# Nanobody mutations at a helical site on a DUF7674 protein

A leucine on a helix, flanked by a glutamine and an arginine, marks this site on the target, a DUF7674 family protein from Actinoplanes. The starting nanobody meets the mostly helical surface with both its CDR loops and its framework.

Target sequence: MSDYVPSPVAVAAMRRLVASVAGTGPILEEHVNDNDEVLPHLLIADLRRWFVDAVVAGNARGVTDFLAAIEVLYASEDPDTRNVMEVSFMEDLLALPDANEQAAIEVLQLRAGPRTREGLIATYTYLHPPGDEARPAS

Starting nanobody: EVQLVESGGGLVQPGGSLRLSCAASDYTLSNYAVGWYRQAPGKGREFVAAILIAGITNYADSVKGRFTISRDNSKNTVYLQMNSLRAEDTAVYYCAATPPGLNLKFYWGQGTQVTVSS

Predicted structure:
């Protein structure tokens, strides 16, 4: 495990997410204090847990702002940014969700923007490859 | 086959109240996440409120504190209580249900008109 160097574009995208969602600033501060830098795959995992908690708590502004922010990330032209969302946000959320994570998934089903919805579908299909159940076009 | 029927729309003055109902004939709504959406003329359909399978509620920021979503399992009905209505709440209101397990198909009702006008 030599040197992992995160993409500067993905790092900037994580900072922009935090800047656009009130209440996530302390997560970034703790992350940088612990790691001495922004590590996008680790930071997004903490932000995913924050989103789950916001859904369960009924934080309407937080949920609305988070959904808008991840829509921007899913629309990114940067493949490293999209990979962070695919692997460390969505795949981890959809893999064996607990009850709180299931509530967050329901919010994504009901409220996600089009690029996030494409990501939800793609990740679900990856985890549950089709047999007799082909997914119709949305 | 899932049919959802909205009711309770009408004309009210600003500051007034309405209660919308979303009822299903062919399934148990408590097994579904149910959302209310609205569409004003010339605009896209926007999210208003949801009640999740576990009973957690979720609101658009613009309606939080004014609208309350609830579920009555004995009547197989989801309600949207709308208080402190404003002109900008004027829209056709739709309920939708999404089944468990990431079935991404929405089941939609036909809509009920809410008009807020002096």
């Amino acid at each position: 495990m030599s040197d992992y160097v995160p993409s500067p574009v993905a790092v900037a995208a994580m900072r922009r997410l935090v800047a656009s969602v009130a209440g996530t600033g302390p997560i970034l501060e703790e992350h940088v204090n612990d790691n001495d830098e922004v590590l996008p795959h680790l930071l997004i995992a903490d932000l995913r847990r924050w989103f789950v908690d916001a859904v369960v708590a009924g934080n309407a502004r937080g949920v609305t702002d988070f959904l808008a922010a991840i829509e921007v990330l899913y629309a990114s032209e940067d493949p490293d940014t999209r990979n962070v969302m695919e692997v460390s946000f969505m795949e981890d959320l959809l893999a064996l969700p607990d009850a709180n994570e299931q509530a967050a998934i329901e919010v994504l089903q009901l409220r996600a923007g089009p690029r996030t919805r494409e990501g939800l579908i793609a990740t679900y299909t990856y985890l549950h490859p089709p047999g007799d159940e082909a997914r119709p076009a949305s | 086959e899932v049919q959802l029927v909205e009711s309770g729309g009408g004309l009210v003055q600003p500051g007034g109240s309405l209660r919308l109902s979303c009822a299903a004939s062919d399934y148990t709504l408590s097994n579904y996440a149910v959302g209310w959406y609205r569409q004003a003329p010339g605009k896209g359909r926007e999210f208003v409120a949801a009640i999740l399978i576990a009973g957690i509620t979720n609101y658009a920021d613009s309606v939080k504190g004014r609208f309350t979503i609830s579920r009555d399992n004995s009547k197989n009905t989801v309600y949207l209580q709308m208080n402190s209505l404003r002109a900008e709440d004027t829209a056709v209101y739709y309920c939708a249900a999404t089944p468990p397990g990431l079935n991404l198909k929405f089941y939609w009702g036909q809509g009920t008109q809410v008009t807020v006008s002096s």

All structures and effects here are computed rather than measured, and rest on how a structure prediction rates the interface. Numbering is sequential along each chain and follows no antibody scheme. Each mutant is made from, and compared with, the baseline, meaning the best design so far. Residues belong to the nanobody unless marked as the target's.

## T98S

With T98S, the modelled complex seems about as tightly bound as before. T98 in CDR3 rests against target L110, whereas serine, a methyl group smaller, only grazes target Q109 and L110. That methyl appears to matter little, and the starting design remains the baseline.

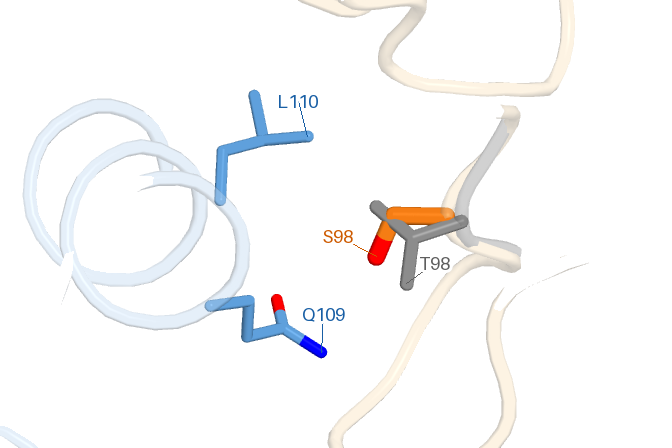
T98S beside target Q109 and L110, with the old side chain gray, the new one orange and target residues blue. These views use one predicted model apiece and draw its polar contacts as dashes; the discussion ignores those that don't recur across predictions.

## N58Y and L102T

Per the model, binding after N58Y and L102T moves sharply downward. In CDR2, tyrosine trades the hydrogen bond to target R111 for one to the backbone of target V55, plus nearby packing. In CDR3, threonine keeps only Y124 from leucine's contacts with target L94, Q109, L120 and Y124. Framework D61 and K64 also lose contacts. Either mutation could be responsible, and neither is kept.

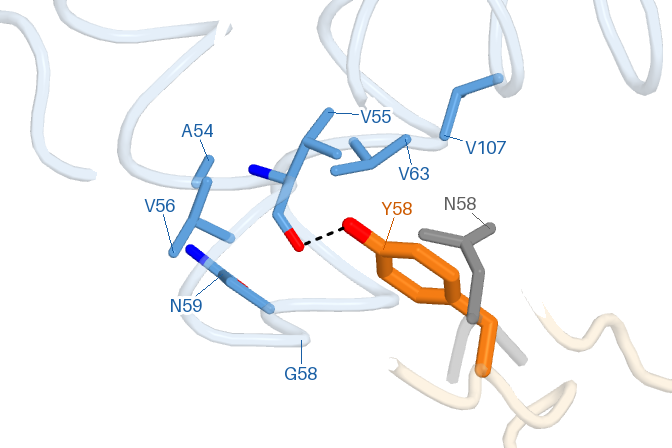
N58Y among target V55, G58, V63 and V107.

## G35M

Consider G35M: predicted affinity falls far below the baseline's. G35 in CDR1 just brushes target L110. Methionine packs against that leucine, but the hydrogen bonds from Y37, N58 and K64 to the target disappear. The added bulk may prop the surfaces apart, and glycine stays.

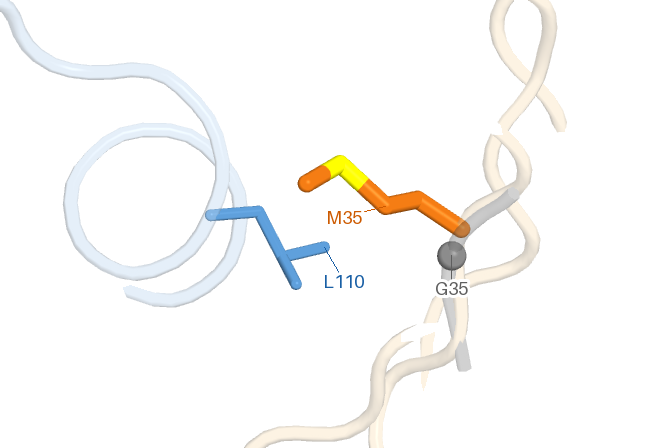
G35M next to target L110.

## G35T

In silico, G35T should greatly lower affinity. Glycine's light touch on target L110 gives way to a complex that cannot be placed reliably, so the new contacts are unknown. A branched side chain may not fit here, and the mutation is dropped.

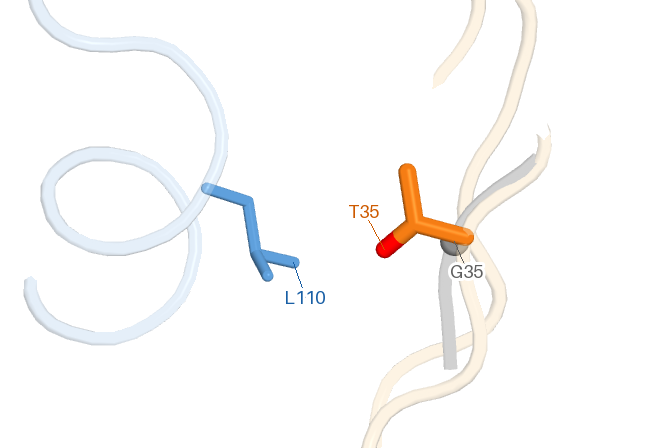
G35T next to target L110.

## Y59I and F106Y

With Y59I and F106Y, the predicted complex seems about as tight as the baseline. Position 59 in CDR2 is marginal to the interface either way. In CDR3, F106 lies against target Q109 and L110, while tyrosine instead hydrogen-bonds to the target's Q109 backbone and to its R117, where it also packs. Polar gains may offset lost packing, and neither mutation is carried forward.

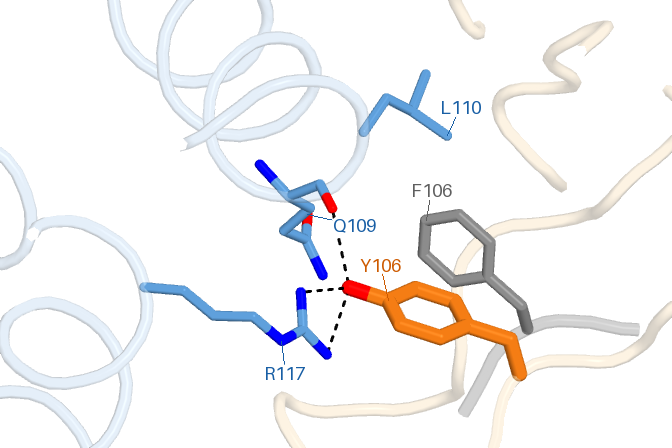
F106Y with target Q109, L110 and R117.

## A54S and L102P

After A54S and L102P, modelled binding moves upward. Position 54 in CDR2 has no lasting target contact before or after. Proline retains leucine's packing on target L120 and Y124 but gives up target L94 and Q109, while the P99 backbone gains a hydrogen bond to target Q109. Proline may stiffen CDR3 in a useful shape, although its effect is not isolated. Both mutations enter the baseline.

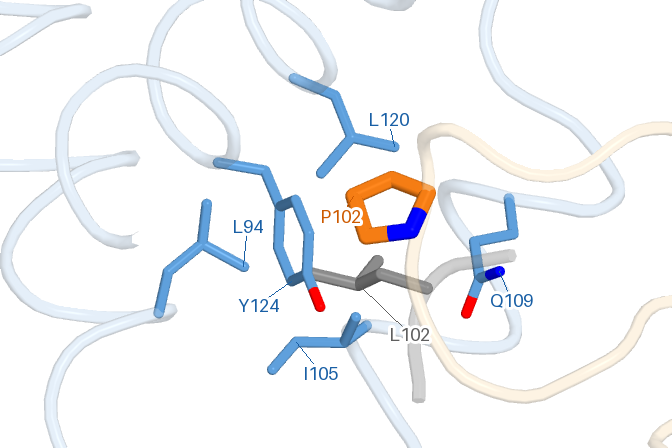
L102P among target L94, Q109, L120 and Y124.

## N58G and F106H

Take N58G with F106H: expected affinity is much lower. The pair removes an amide that bonds to target R111 and packs on target V107, and puts a more polar ring where phenylalanine meets target Q109 and L110. No dependable pose emerges to show which matters more, and both are discarded.

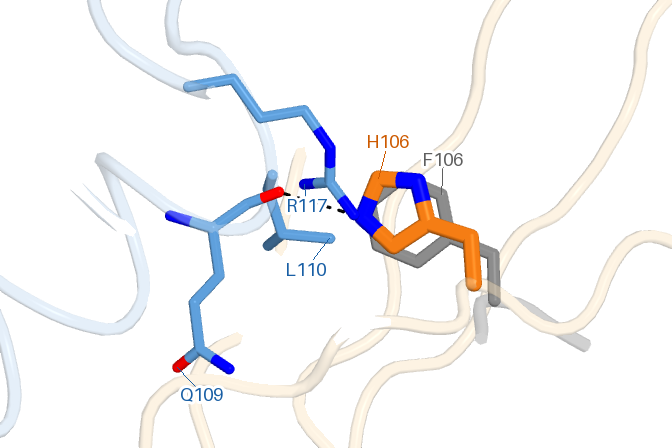
F106H with target Q109, L110 and R117.

## L104F

By computation, L104F should leave affinity about the same. In the baseline, L104 of CDR3 has no stable contact with the target, while the larger phenylalanine reaches target I121. This hydrophobic contact brings no evident benefit, so leucine stays.

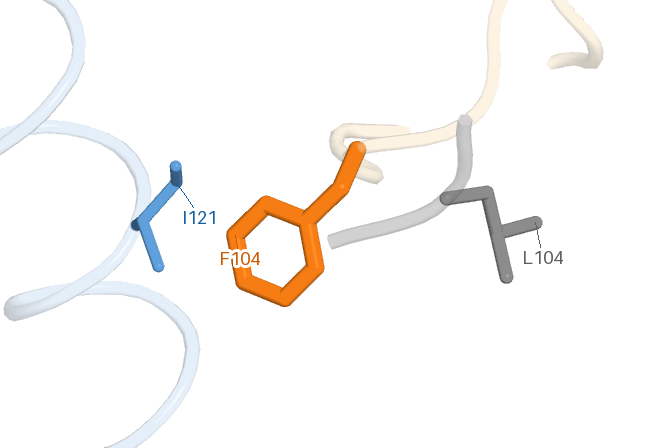
L104F beside target I121.

## G101P and P102Y

With G101P and P102Y, the modelled complex seems no tighter or looser. The backbone hydrogen bonds from G101 and P99 to target Q109 are lost. In exchange, Y102 packs against target Q102, I105 and Y124, bonding to the last through its own backbone, and L104 settles on target Q109 and L120. CDR3 appears to find a comparable arrangement, and the baseline stands.

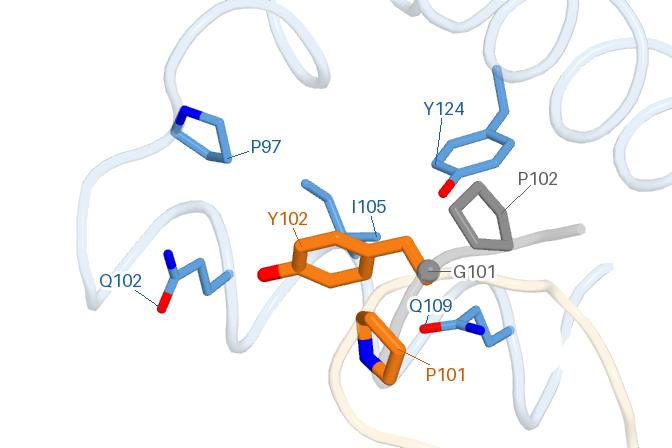
G101P and P102Y near target Q102, I105, Q109 and Y124, with the old binder laid onto the new pose.

## N58D

Per the model, binding after N58D moves neither up nor down to any real degree. Aspartate turns the hydrogen bond with target R111 into a salt bridge but loses the packing on target V107. That loss, or the cost of stripping water from a charge, may cancel the gain. Asparagine is retained.

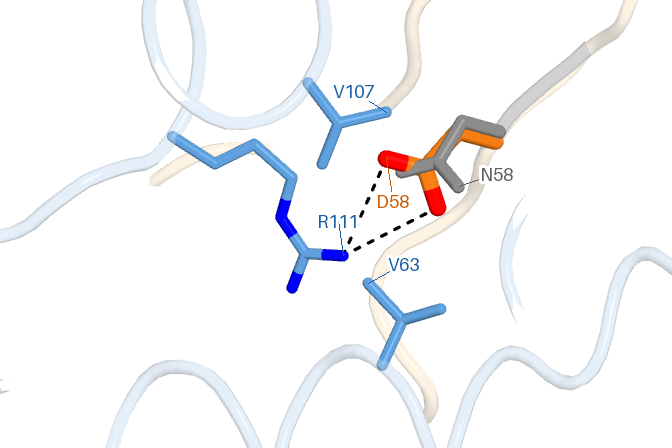
N58D with target V63, V107 and R111.

## A50M and P99L

Consider A50M with P99L: predicted affinity drops steeply. In the baseline, A50 of CDR2 skims target L110 and the P99 backbone bonds to target Q109. The mutant has no trustworthy pose. Crowding near the target leucine and a looser CDR3 are both plausible causes, and neither mutation is kept.

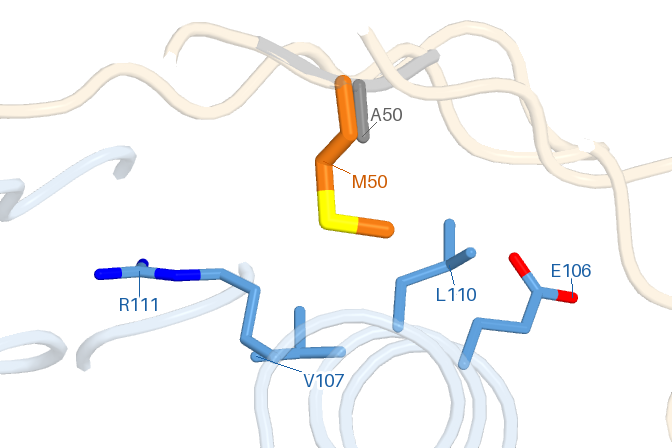
A50M facing target E106, V107, L110 and R111.

## T98S in the A54S, L102P background

In silico, T98S should make little difference to affinity. T98 now hydrogen-bonds to target Q109 as well as touching target L110. Serine keeps the bond and loses the packing, again suggesting a dispensable methyl group. The baseline keeps threonine.

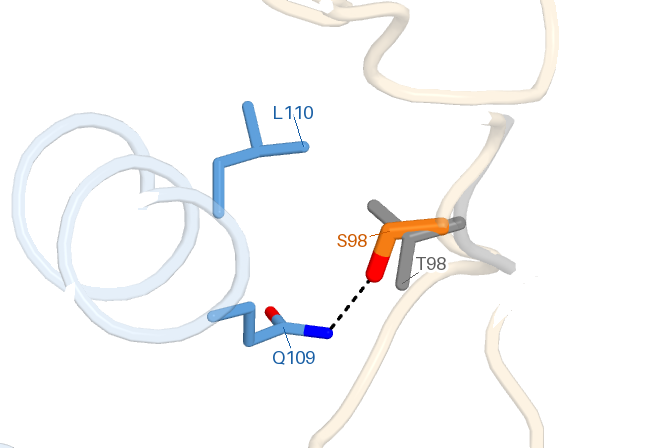
T98S beside target Q109 and L110.

## G101N

With G101N, the predicted complex seems more tightly bound. Glycine's backbone hydrogen bond to target Q109 is replaced by asparagine packing on target Y124. Nearby, P102 gains contact with target Q109 and N103 forms a hydrogen bond to target T125. The benefit may come from the whole loop tip seating better, and G101N joins the baseline.

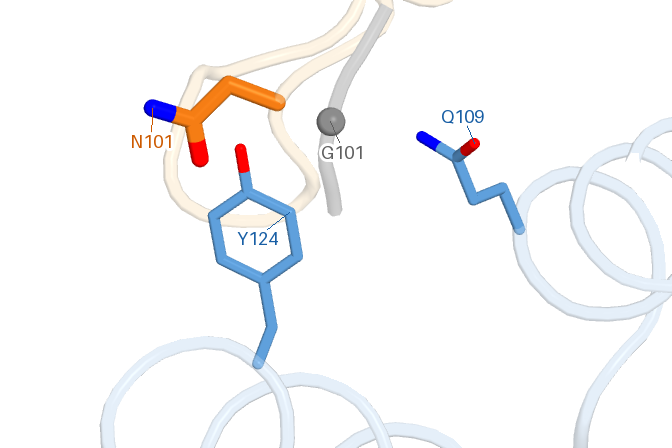
G101N with target Q109 and Y124.

## I53Y and N58S

Computed binding after I53Y and N58S moves downward. Y53 in CDR2 keeps its backbone hydrogen bond to target E106, and S58 still bonds to target R111, but their respective packing on target E106 and V107 is gone. A new contact between F106 and target R117 apparently does not compensate. The two effects cannot be separated, and both mutations are dropped.

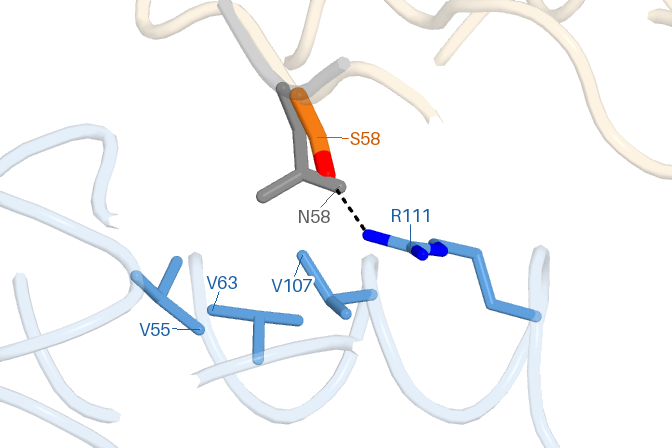
N58S among target V55, V63, V107 and R111.

## G35S

Take G35S: expected affinity is far below the baseline's. Serine, like glycine, scarcely reaches target L110. However, T98 loses its packing on that leucine, and its hydrogen bond to target Q109 becomes a simple contact. These shifts hardly explain so large a drop, though they suggest that even a small side chain disturbs its neighbours. Glycine stays.

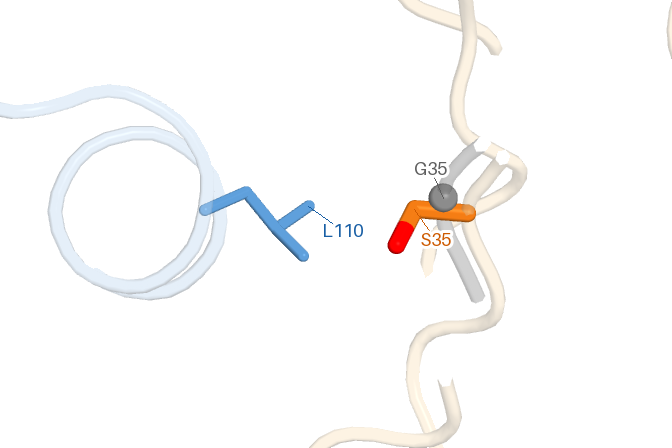
G35S next to target L110.

## A50R

In silico, A50R should lower affinity severely. Alanine lightly touches target L110, while the arginine mutant yields no reliable pose. A long, charged side chain probably suits this spot beside a leucine poorly, and it is not kept.

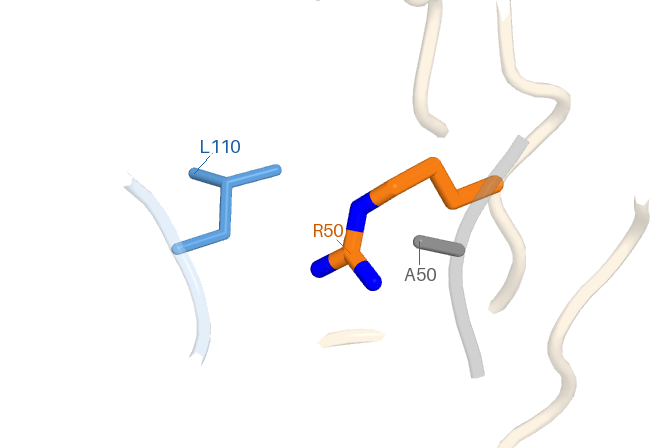
A50R next to target L110.

## A54S, G101N and L102P together

The best design overall carries A54S, G101N and L102P. It is predicted to bind better than the starting nanobody, and its interface is modelled with confidence.

Final nanobody: EVQLVESGGGLVQPGGSLRLSCAASDYTLSNYAVGWYRQAPGKGREFVAAILISGITNYADSVKGRFTISRDNSKNTVYLQMNSLRAEDTAVYYCAATPPNPNLKFYWGQGTQVTVSS

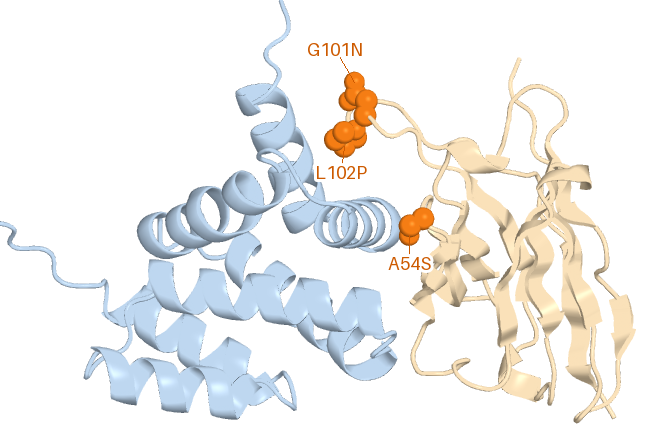
The whole final complex, with the target pale blue, the nanobody pale orange and the side chains that differ from the start as orange spheres.

The predictions favor a binder that surrounds target L110 while leaving it room. Y37 bonds to that leucine's backbone, and T98 and F106 pack against it. Serine is tolerated at 98, as is tyrosine at 106 alongside Y59I. Position 35 is best left as glycine, since serine, threonine and methionine all carry large predicted costs. Position 50 probably needs to stay small.

Along the same target helix, A33, L52 and I53 cover target E106, while F47 and N58 hold target R111. Asparagine or aspartate suits position 58. Tyrosine, glycine and serine appear there only in double mutants, all predicted to bind more weakly. Framework D61 and K64 extend the interface to target R61, G58 and A60.

In CDR3, the models favor N101 and P102 against target Y124, supported by hydrogen bonds to target Q109 and T125. They give little reason to add an aromatic contact or a salt bridge for its own sake, and they argue most strongly against extra bulk at positions 35 and 50, facing target L110.